Mutating a nanobody against 30S ribosomal protein S3

The target is 30S ribosomal protein S3 from Gammaproteobacteria, possibly a single domain of it: MDYLIIGVVSFSGLYFHWWIYRRIQLWVRRDLALSMAGDDPQKRAWMLECLQQATRQKIRKQQLESWLREQSAQWDAGVRR

The starting binder is a nanobody, numbered sequentially along its chain: EVQLVESGGGLVQPGGSLRLSCTASGMDGTIVGMGWYRQAPGNQRELAATIYTLYGTDYADSVKGRFTISRDKNTVYLQMNSLKPEDTAVYYCHLLIFGPSGSPLEYWGQGTQVTVSS

Folding the sequences together gives this model.
């Protein structure tokens, strides 16, 4: 009985810390993408799509910012036409 | 080839309602957003409403509370209520996609006339 209670409490604590860490990392990545778009709603939507594509292409965390900056520049060159 | 098929325009009395629709086909990429821009005679084309897949909706201040945009897969709808004479314009469907090379691609419909007159 006591070992079951100790196991549940310990797992719940570890899972909660892991869950919070993941939430913070997701928010940081989203904020990074949106910081490049400023107040333009269309560019904000574009940058969020780029972030989703980065996940699909498994872009490494170390390269994520530079990759997103390239996408921001491509948007400015293409859509501004 | 990308095709945008617009419908729903016409003539209506002030206070009336219209519902515009636009269906996109032939895309090679992911839809980022769909929406409606309008151009009155003598003016520049301006945003009326747009709905984005990952971001939400964006409305011009002049139409907030009166227009409602929605999307079902490849079709976008604009419900226009409480229409005013100043809403008279040609309404263009706008499609923004994430292209296969990762580039933004925009497409425009042929335009549908909406006239609000007594």
């Amino acid at each position: 009985m006591d070992y079951l209670i100790i196991g549940v409490v310990s797992f719940s604590g570890l899972y909660f810390h892991w869950w919070i860490y993941r939430r913070i990392q997701l928010w940081v990545r989203r904020d990074l993408a949106l910081s490049m778009a400023g107040d333009d709603p269309q560019k904000r939507a574009w940058m969020l799509e780029c972030l989703q594509q980065a996940t699909r292409q498994k872009i490494r965390k170390q390269q994520l910012e530079s990759w997103l900056r390239e996408q921001s520049a491509q948007w400015d060159a293409g859509v501004r036409r | 080839e990308v095709q945008l098929v617009e419908s729903g325009g016409g003539l209506v009395q002030p206070g009336g309602s219209l519902r515009l629709s636009c269906t996109a086909s032939g895309m090679d990429g992911t839809i980022v957003g769909m929406g409606w821009y309008r151009q009155a005679p003598g003016n520049q084309r301006e945003l009326a409403a747009t709905i984005y897949t990952l971001y939400g909706t964006d409305y011009a201040d002049s139409v907030k509370g009166r227009f409602t945009i929605s999307r079902d897969k490849n079709t976008v709808y604009l419900q226009m209520n409480s229409l005013k004479p100043e809403d008279t314009a040609v309404y263009y469907c706008h499609l923004l996609i994430f292209g296969p090379s990762g580039s933004p691609l925009e497409y425009w419909g042929q335009g549908t006339q909406v006239t609000v007159s007594s």

Every structure and outcome described here is a computational prediction, and none has been measured.

Round 1 tests P104F in the binder's CDR3, where the proline rests against the target's Trp46, Trp75 and Val79. The modelled interface deteriorates, and the variant cannot be placed reliably on the target. Proline is compact and restrains the backbone, so phenylalanine may both crowd the tryptophans and loosen the loop. The starting design remains the parent sequence, the best so far and the one that receives the next mutations.

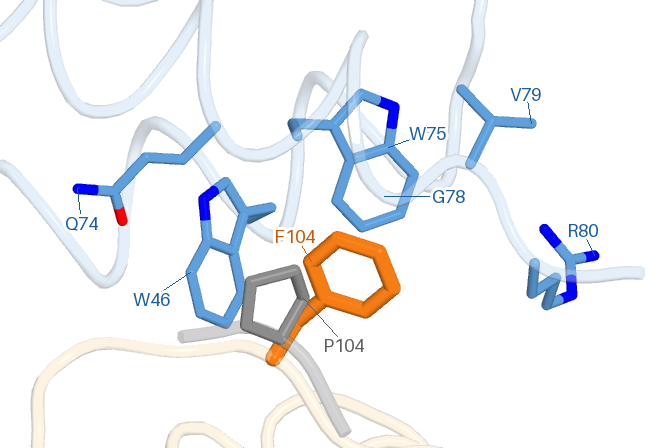
P104F near target Trp46, Trp75 and Val79, with the old side chain in gray, the new one in orange and target residues in blue. The close-ups each come from a single predicted structure, whose polar contacts are dashed; a bond that most other predictions lack is treated as absent in the text.

Round 2 pairs V32L with D58E. The binder's Val32, in CDR1, sits against target Ala45, Trp46 and Glu49, while its Asp58, in CDR2, touches target Pro41. Again the modelled interface deteriorates, with no dependable binding position. Each mutation adds only one carbon, which suggests a close fit at one site or both.

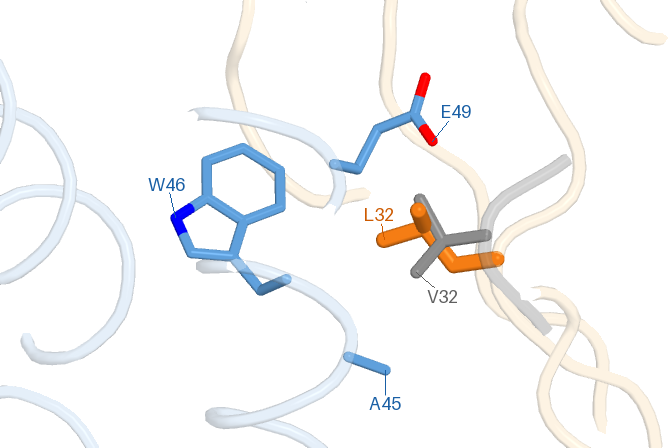
V32L beside target Ala45, Trp46 and Glu49.

In round 3 the mutation is Y52I. This CDR2 tyrosine covers the target's Pro41, Gln42 and Ala45 and forms a hydrogen bond to the backbone of Gln42. With isoleucine the modelled interface deteriorates, and the placement becomes uncertain. A shorter, branched side chain probably cannot replace the ring's flat surface, and it has no hydroxyl.

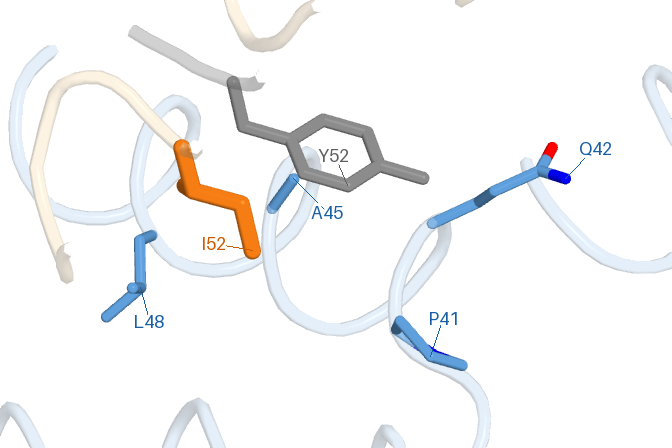
Y52I with target Pro41, Gln42, Ala45 and Leu48.

Round 4 makes S103V, at a CDR3 serine that only grazes target Trp46 and Gln74. The modelled interface improves. Valine now lies against the target's Arg80, plausibly because the carbon stem of an arginine offers a surface for a small hydrophobic group. S103V joins the parent sequence.

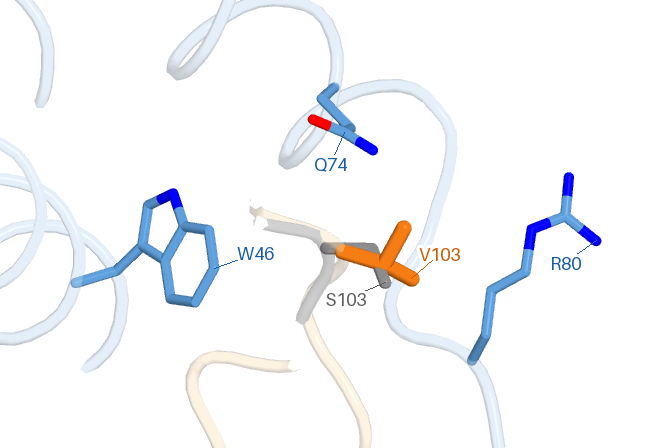
S103V with target Trp46, Gln74 and Arg80.

Round 5 combines V32R, P104Y and E106M. Val32 still meets target Ala45, Trp46 and Glu49. In CDR3, Pro104 touches the target's Trp46, Gln74, Trp75 and Val79, and Glu106 touches Val79; both also form backbone-to-backbone hydrogen bonds with target Arg80. The modelled interface deteriorates sharply, and no trustworthy complex emerges. Two compact residues have become bulky ones, so crowding is likely, although no single mutation can be blamed.

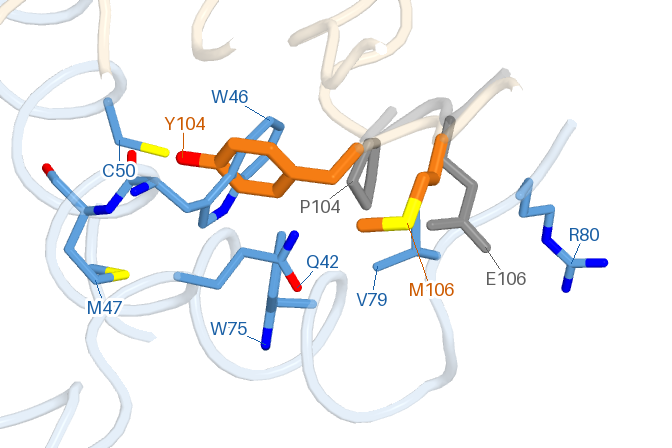
P104Y and E106M, laid onto the parent's pose, near target Trp46, Trp75, Val79 and Arg80.

L54P and F98S make up round 6. Leu54 in CDR2 contacts the target's Leu48, Glu49 and Gln52, and Phe98 in CDR3 spans its Trp46, Glu49, Cys50 and Gln53. There is a large deterioration in the modelled interface, and the binder's position is unresolved. Both replacements remove reach toward the same target helix, and proline may also distort CDR2.

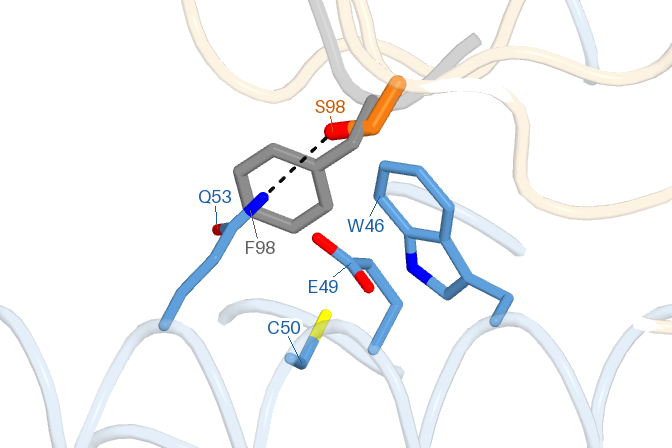
F98S facing target Trp46, Glu49, Cys50 and Gln53.

Round 7 brings Y52V, I97W and E106Q. Tyr52 covers target Pro41, Gln42 and Ala45, Ile97 in CDR3 has no persistent contact, and Glu106 lies along target Val79 and Arg80. The modelled interface deteriorates greatly, leaving no credible docking. Losing the ring at position 52 may be enough, as round 3 suggests, but the added tryptophan or the lost charge could contribute.

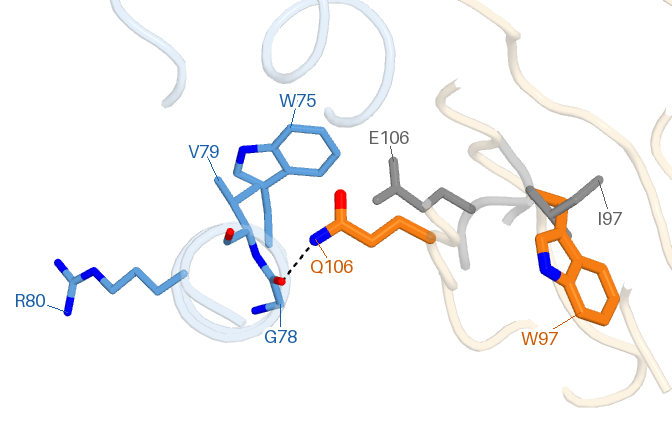
E106Q and I97W with target Trp75, Gly78, Val79 and Arg80.

Round 8 tries Y52F, L54V and V103T. The old residues meet, respectively, the target's Pro41, Gln42 and Ala45; its Leu48, Glu49 and Gln52; and its Arg80. Together these mutations make the modelled interface deteriorate steeply, and the complex is no longer well defined. They remove a hydroxyl, shorten a hydrophobic side chain and make another more polar. Small losses at three contact sites may add up.

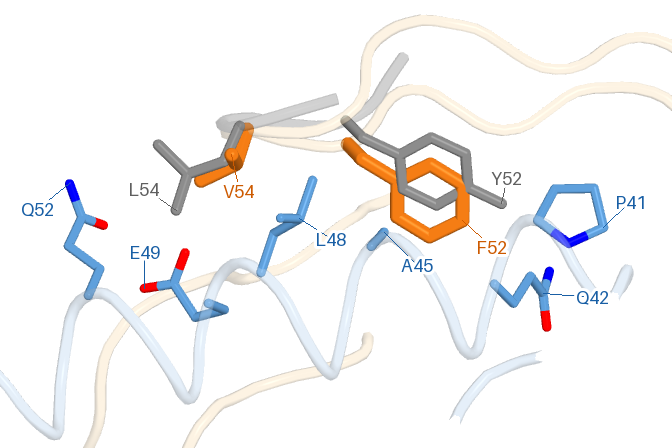
L54V and Y52F along target Pro41, Gln42, Ala45, Leu48, Glu49 and Gln52.

Round 9 is G99S alone, at a CDR3 glycine with no lasting target contact. The modelled interface deteriorates. Serine finds no partner either, and the binder's Pro104 loses touch with target Gln74. The effect may be indirect, through a shift in loop shape, and the parent keeps its glycine.

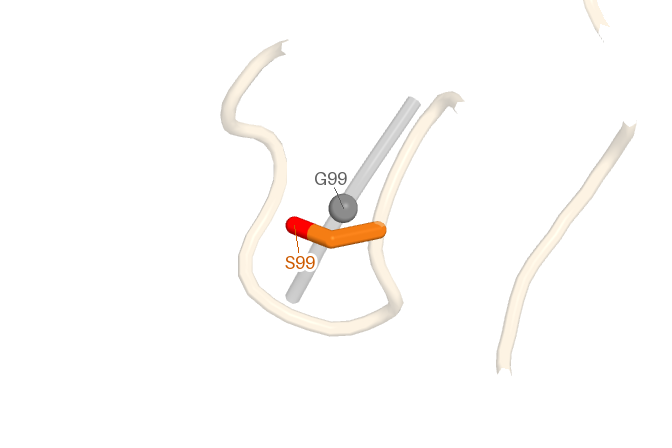
G99S, with no target residue close enough to be drawn.

Round 10 introduces V103P and E106P. Val103 leans on target Arg80, while Glu106 touches target Val79 and bonds to the backbone of Arg80. A marked deterioration of the modelled interface follows, with no settled binding position. Proline lacks a backbone NH and limits backbone angles, so two more of them could disrupt the pairing with the target's terminal loop.

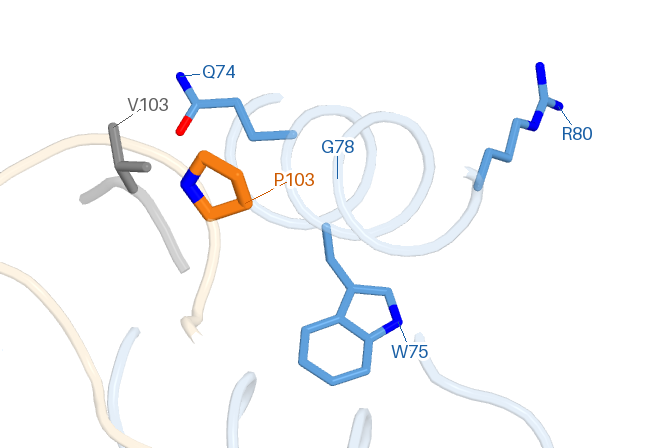
V103P near target Gln74, Trp75, Gly78 and Arg80.

Round 11 tests T30D, L96F and E106P. Thr30 in CDR1 touches target Glu49, Leu96 in CDR3 touches target Gln42 and Trp75, and Glu106 lies along target Val79 and Arg80. The modelled interface deteriorates. Asp30 gains a salt bridge with the target's Arg56 but sits close to the like charge of Glu49. Phe96 keeps Trp75 and trades Gln42 for Trp46. Pro106 makes no stable contact, and the binder's Pro104 loses target Gln74 and Val79. The repulsion and the loosened CDR3 probably outweigh the new salt bridge.

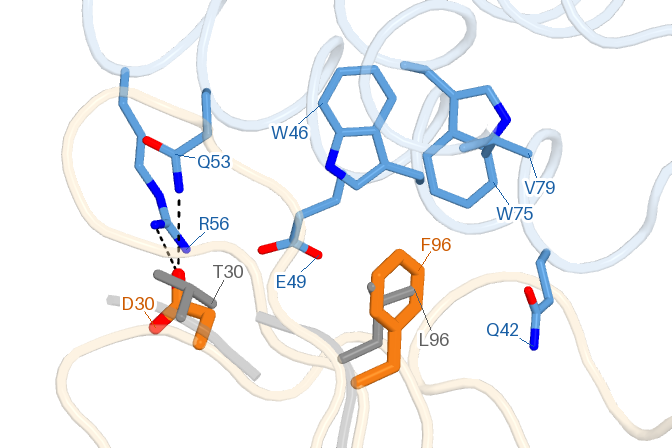
T30D and L96F with target Gln42, Trp46, Glu49, Arg56 and Trp75.

In round 12 the mutations are Y55W and S101T. Tyr55 in CDR2 lies across the target's Pro41, Arg44, Ala45 and Leu48, with a hydrogen bond to Arg44, whereas Ser101 in CDR3 just brushes target Gln74. The modelled interface deteriorates, and the binder cannot be positioned with confidence. Tryptophan is wider than tyrosine and lacks its hydroxyl, making it the likelier cause, though it is not tested alone.

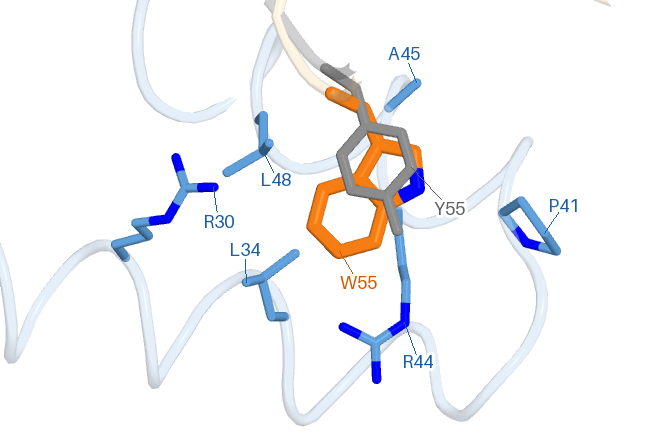
Y55W among target Pro41, Arg44, Ala45 and Leu48.

Round 13 couples V32R with F98L. Both old residues touch target Trp46 and Glu49, with Val32 also reaching Ala45, and Phe98 reaching Cys50 and Gln53. The modelled interface deteriorates severely and gives no reliable arrangement. Arginine at position 32 might seem a good partner for Glu49, but there may be no room for it. Leucine at position 98 also has less reach than phenylalanine.

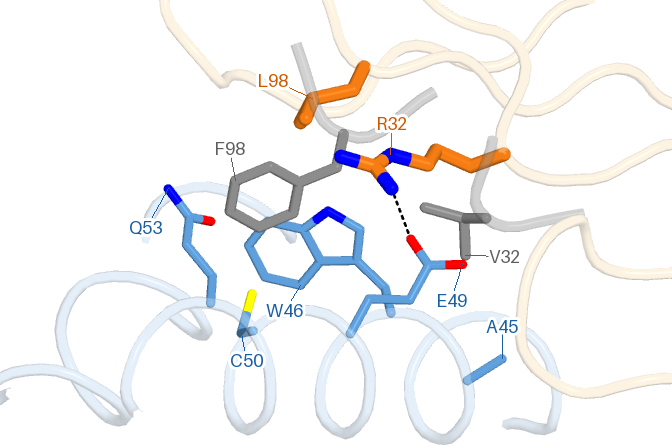
V32R and F98L against target Ala45, Trp46, Glu49, Cys50 and Gln53.

Round 14 makes the single mutation L105A, at a CDR3 leucine that rests on target Arg80. Here the modelled interface deteriorates. Alanine holds no regular contact, presumably because its methyl group falls short of the arginine in this loop arrangement.

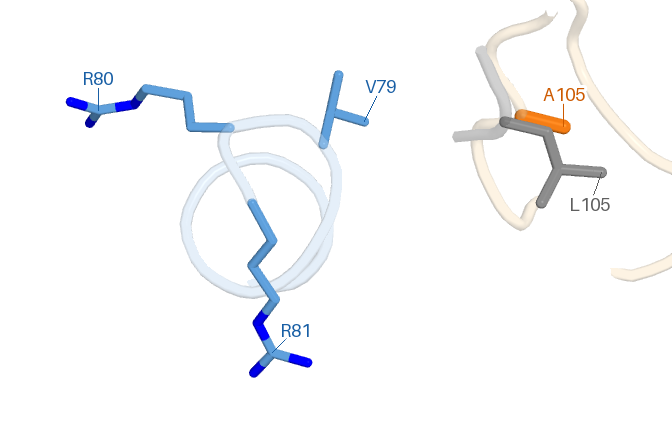
L105A beside target Val79, Arg80 and Arg81.

Round 15 combines T53N, F98R and L105A. Thr53 in CDR2 has no consistent contact, Phe98 spans target Trp46, Glu49, Cys50 and Gln53, and Leu105 rests on target Arg80. The modelled interface improves. Asn53 touches target Glu49 and forms a hydrogen bond with it. Arg98 keeps Trp46 and Gln53 and adds a hydrogen bond to target Gln71, while the binder's framework Tyr37 gains one to target Gln42. Arginine's long stem and flat, polar tip seem to suit a site that mixes a tryptophan with glutamines. Ala105 again lacks a contact and was unfavorable alone, so the gain probably comes from T53N, F98R or both. All three mutations enter the parent sequence.

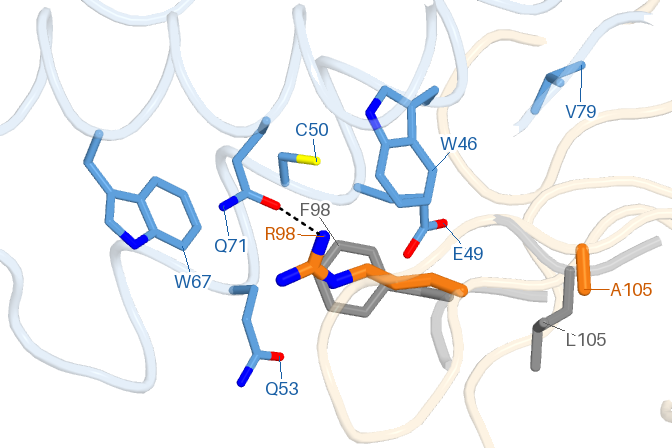
F98R and L105A with target Trp46, Gln53, Gln71 and Val79.

Round 16 tries V32Y, G102Y and P104W. Val32 meets target Ala45, Trp46 and Glu49; Gly102 in CDR3 skims target Trp46, Gln71 and Gln74; and Pro104 touches target Trp46, Trp75 and Val79. The modelled interface deteriorates substantially, with no convincing placement. All three sites border Trp46, and three large rings probably overfill the space around it.

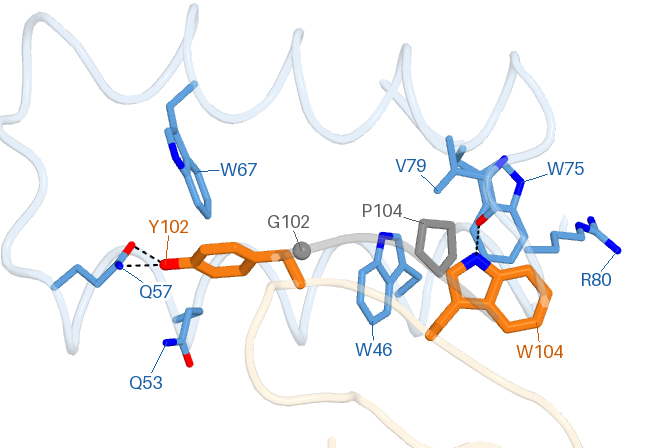
P104W and G102Y near target Trp46, Trp75, Val79 and Arg80.

Round 17 pairs L54I with R98S. Leu54 contacts the target's Leu48, Glu49 and Gln52, and Arg98 contacts its Trp46 and Gln53 and bonds to Gln71. The result is a large deterioration of the modelled interface, and the docking becomes unreliable. Serine is likely too short to replace those contacts, and isoleucine's earlier branch may fit less well. As in round 6, the two positions change together, so their effects cannot be separated.

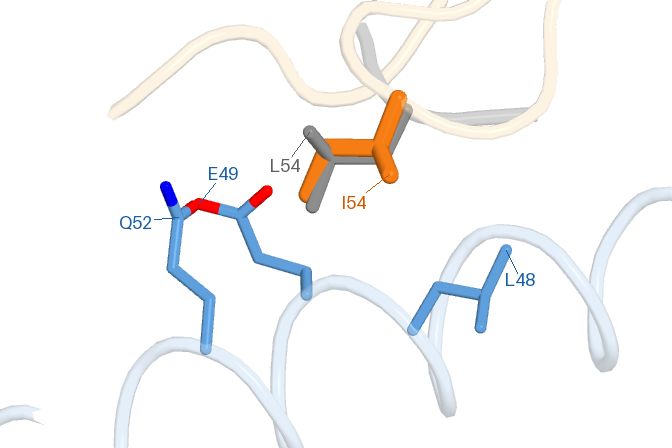
L54I against target Leu48, Glu49 and Gln52.

Round 18 tests G99S with S101D. Gly99 has no regular partner, and Ser101 only grazes target Gln74. The modelled interface improves greatly. Asp101 forms a salt bridge with the target's Arg80, which Ser99 touches lightly. The binder's Val103 and Ala105 also gain contact with Arg80, and Pro104 regains its backbone hydrogen bond to it. The charge pair may hold the arginine where the rest of CDR3 can gather around it. G99S alone was unfavorable in an earlier parent, which points toward S101D, but the serine may behave differently here. Both mutations are kept.

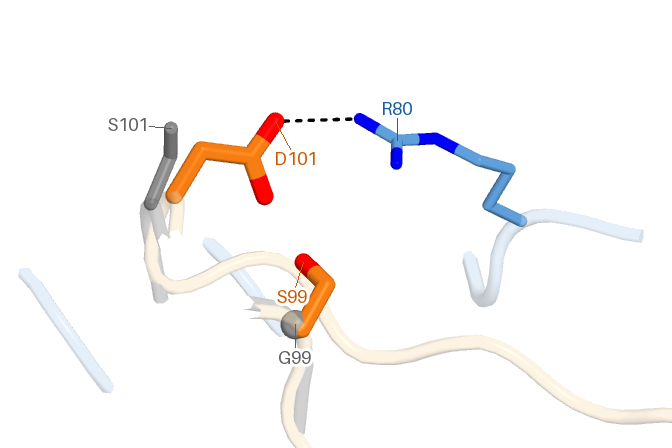
S101D and G99S with target Arg80.

The best design overall is this last variant, carrying T53N, F98R, G99S, S101D, S103V and L105A. Its modelled interface is confidently predicted and much improved over the start.

Its sequence is: EVQLVESGGGLVQPGGSLRLSCTASGMDGTIVGMGWYRQAPGNQRELAATIYNLYGTDYADSVKGRFTISRDKNTVYLQMNSLKPEDTAVYYCHLLIRSPDGVPAEYWGQGTQVTVSS

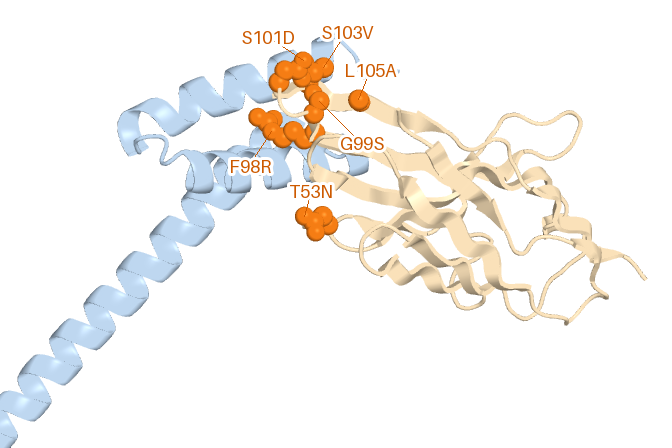
The whole final complex, with the target in pale blue, the binder in pale orange and the side chains that differ from the start as orange spheres.

The predictions favor a binder that covers the target's helix from Pro41 to Gln53 with closely fitted side chains. On the binder, that means tyrosines at 52 and 55 over the Pro41 end, leucine at 54 against target Leu48, and a small valine at 32 beside target Ala45 and Trp46. Hydrogen bonds supplement this packing, from the binder's Asn53 to target Glu49, Tyr55 to target Arg44 and Tyr37 to target Gln42. Position 98 appears to need a large side chain that reaches target Trp46 and Gln53, and the arginine in the best design also reaches Gln71.

At the target's other contact region, the predictions favor a compact proline at binder position 104 against Trp46, Trp75 and Val79, with Leu96 also meeting Trp75. Target Arg80 is best served by an acidic residue at 101, a small hydrophobic one at 103 and backbone hydrogen bonds from 104 and 106. The binder's Glu106 adds a salt bridge to target Arg81 in the final model.

The predictions disfavor extra bulk at binder positions 32 and 104, loss of the ring at 52, short side chains at 98, proline at 106 and a negative charge beside target Glu49. Many of these cautions come from combined mutations, so they are less certain than the single-mutation results at positions 52 and 104.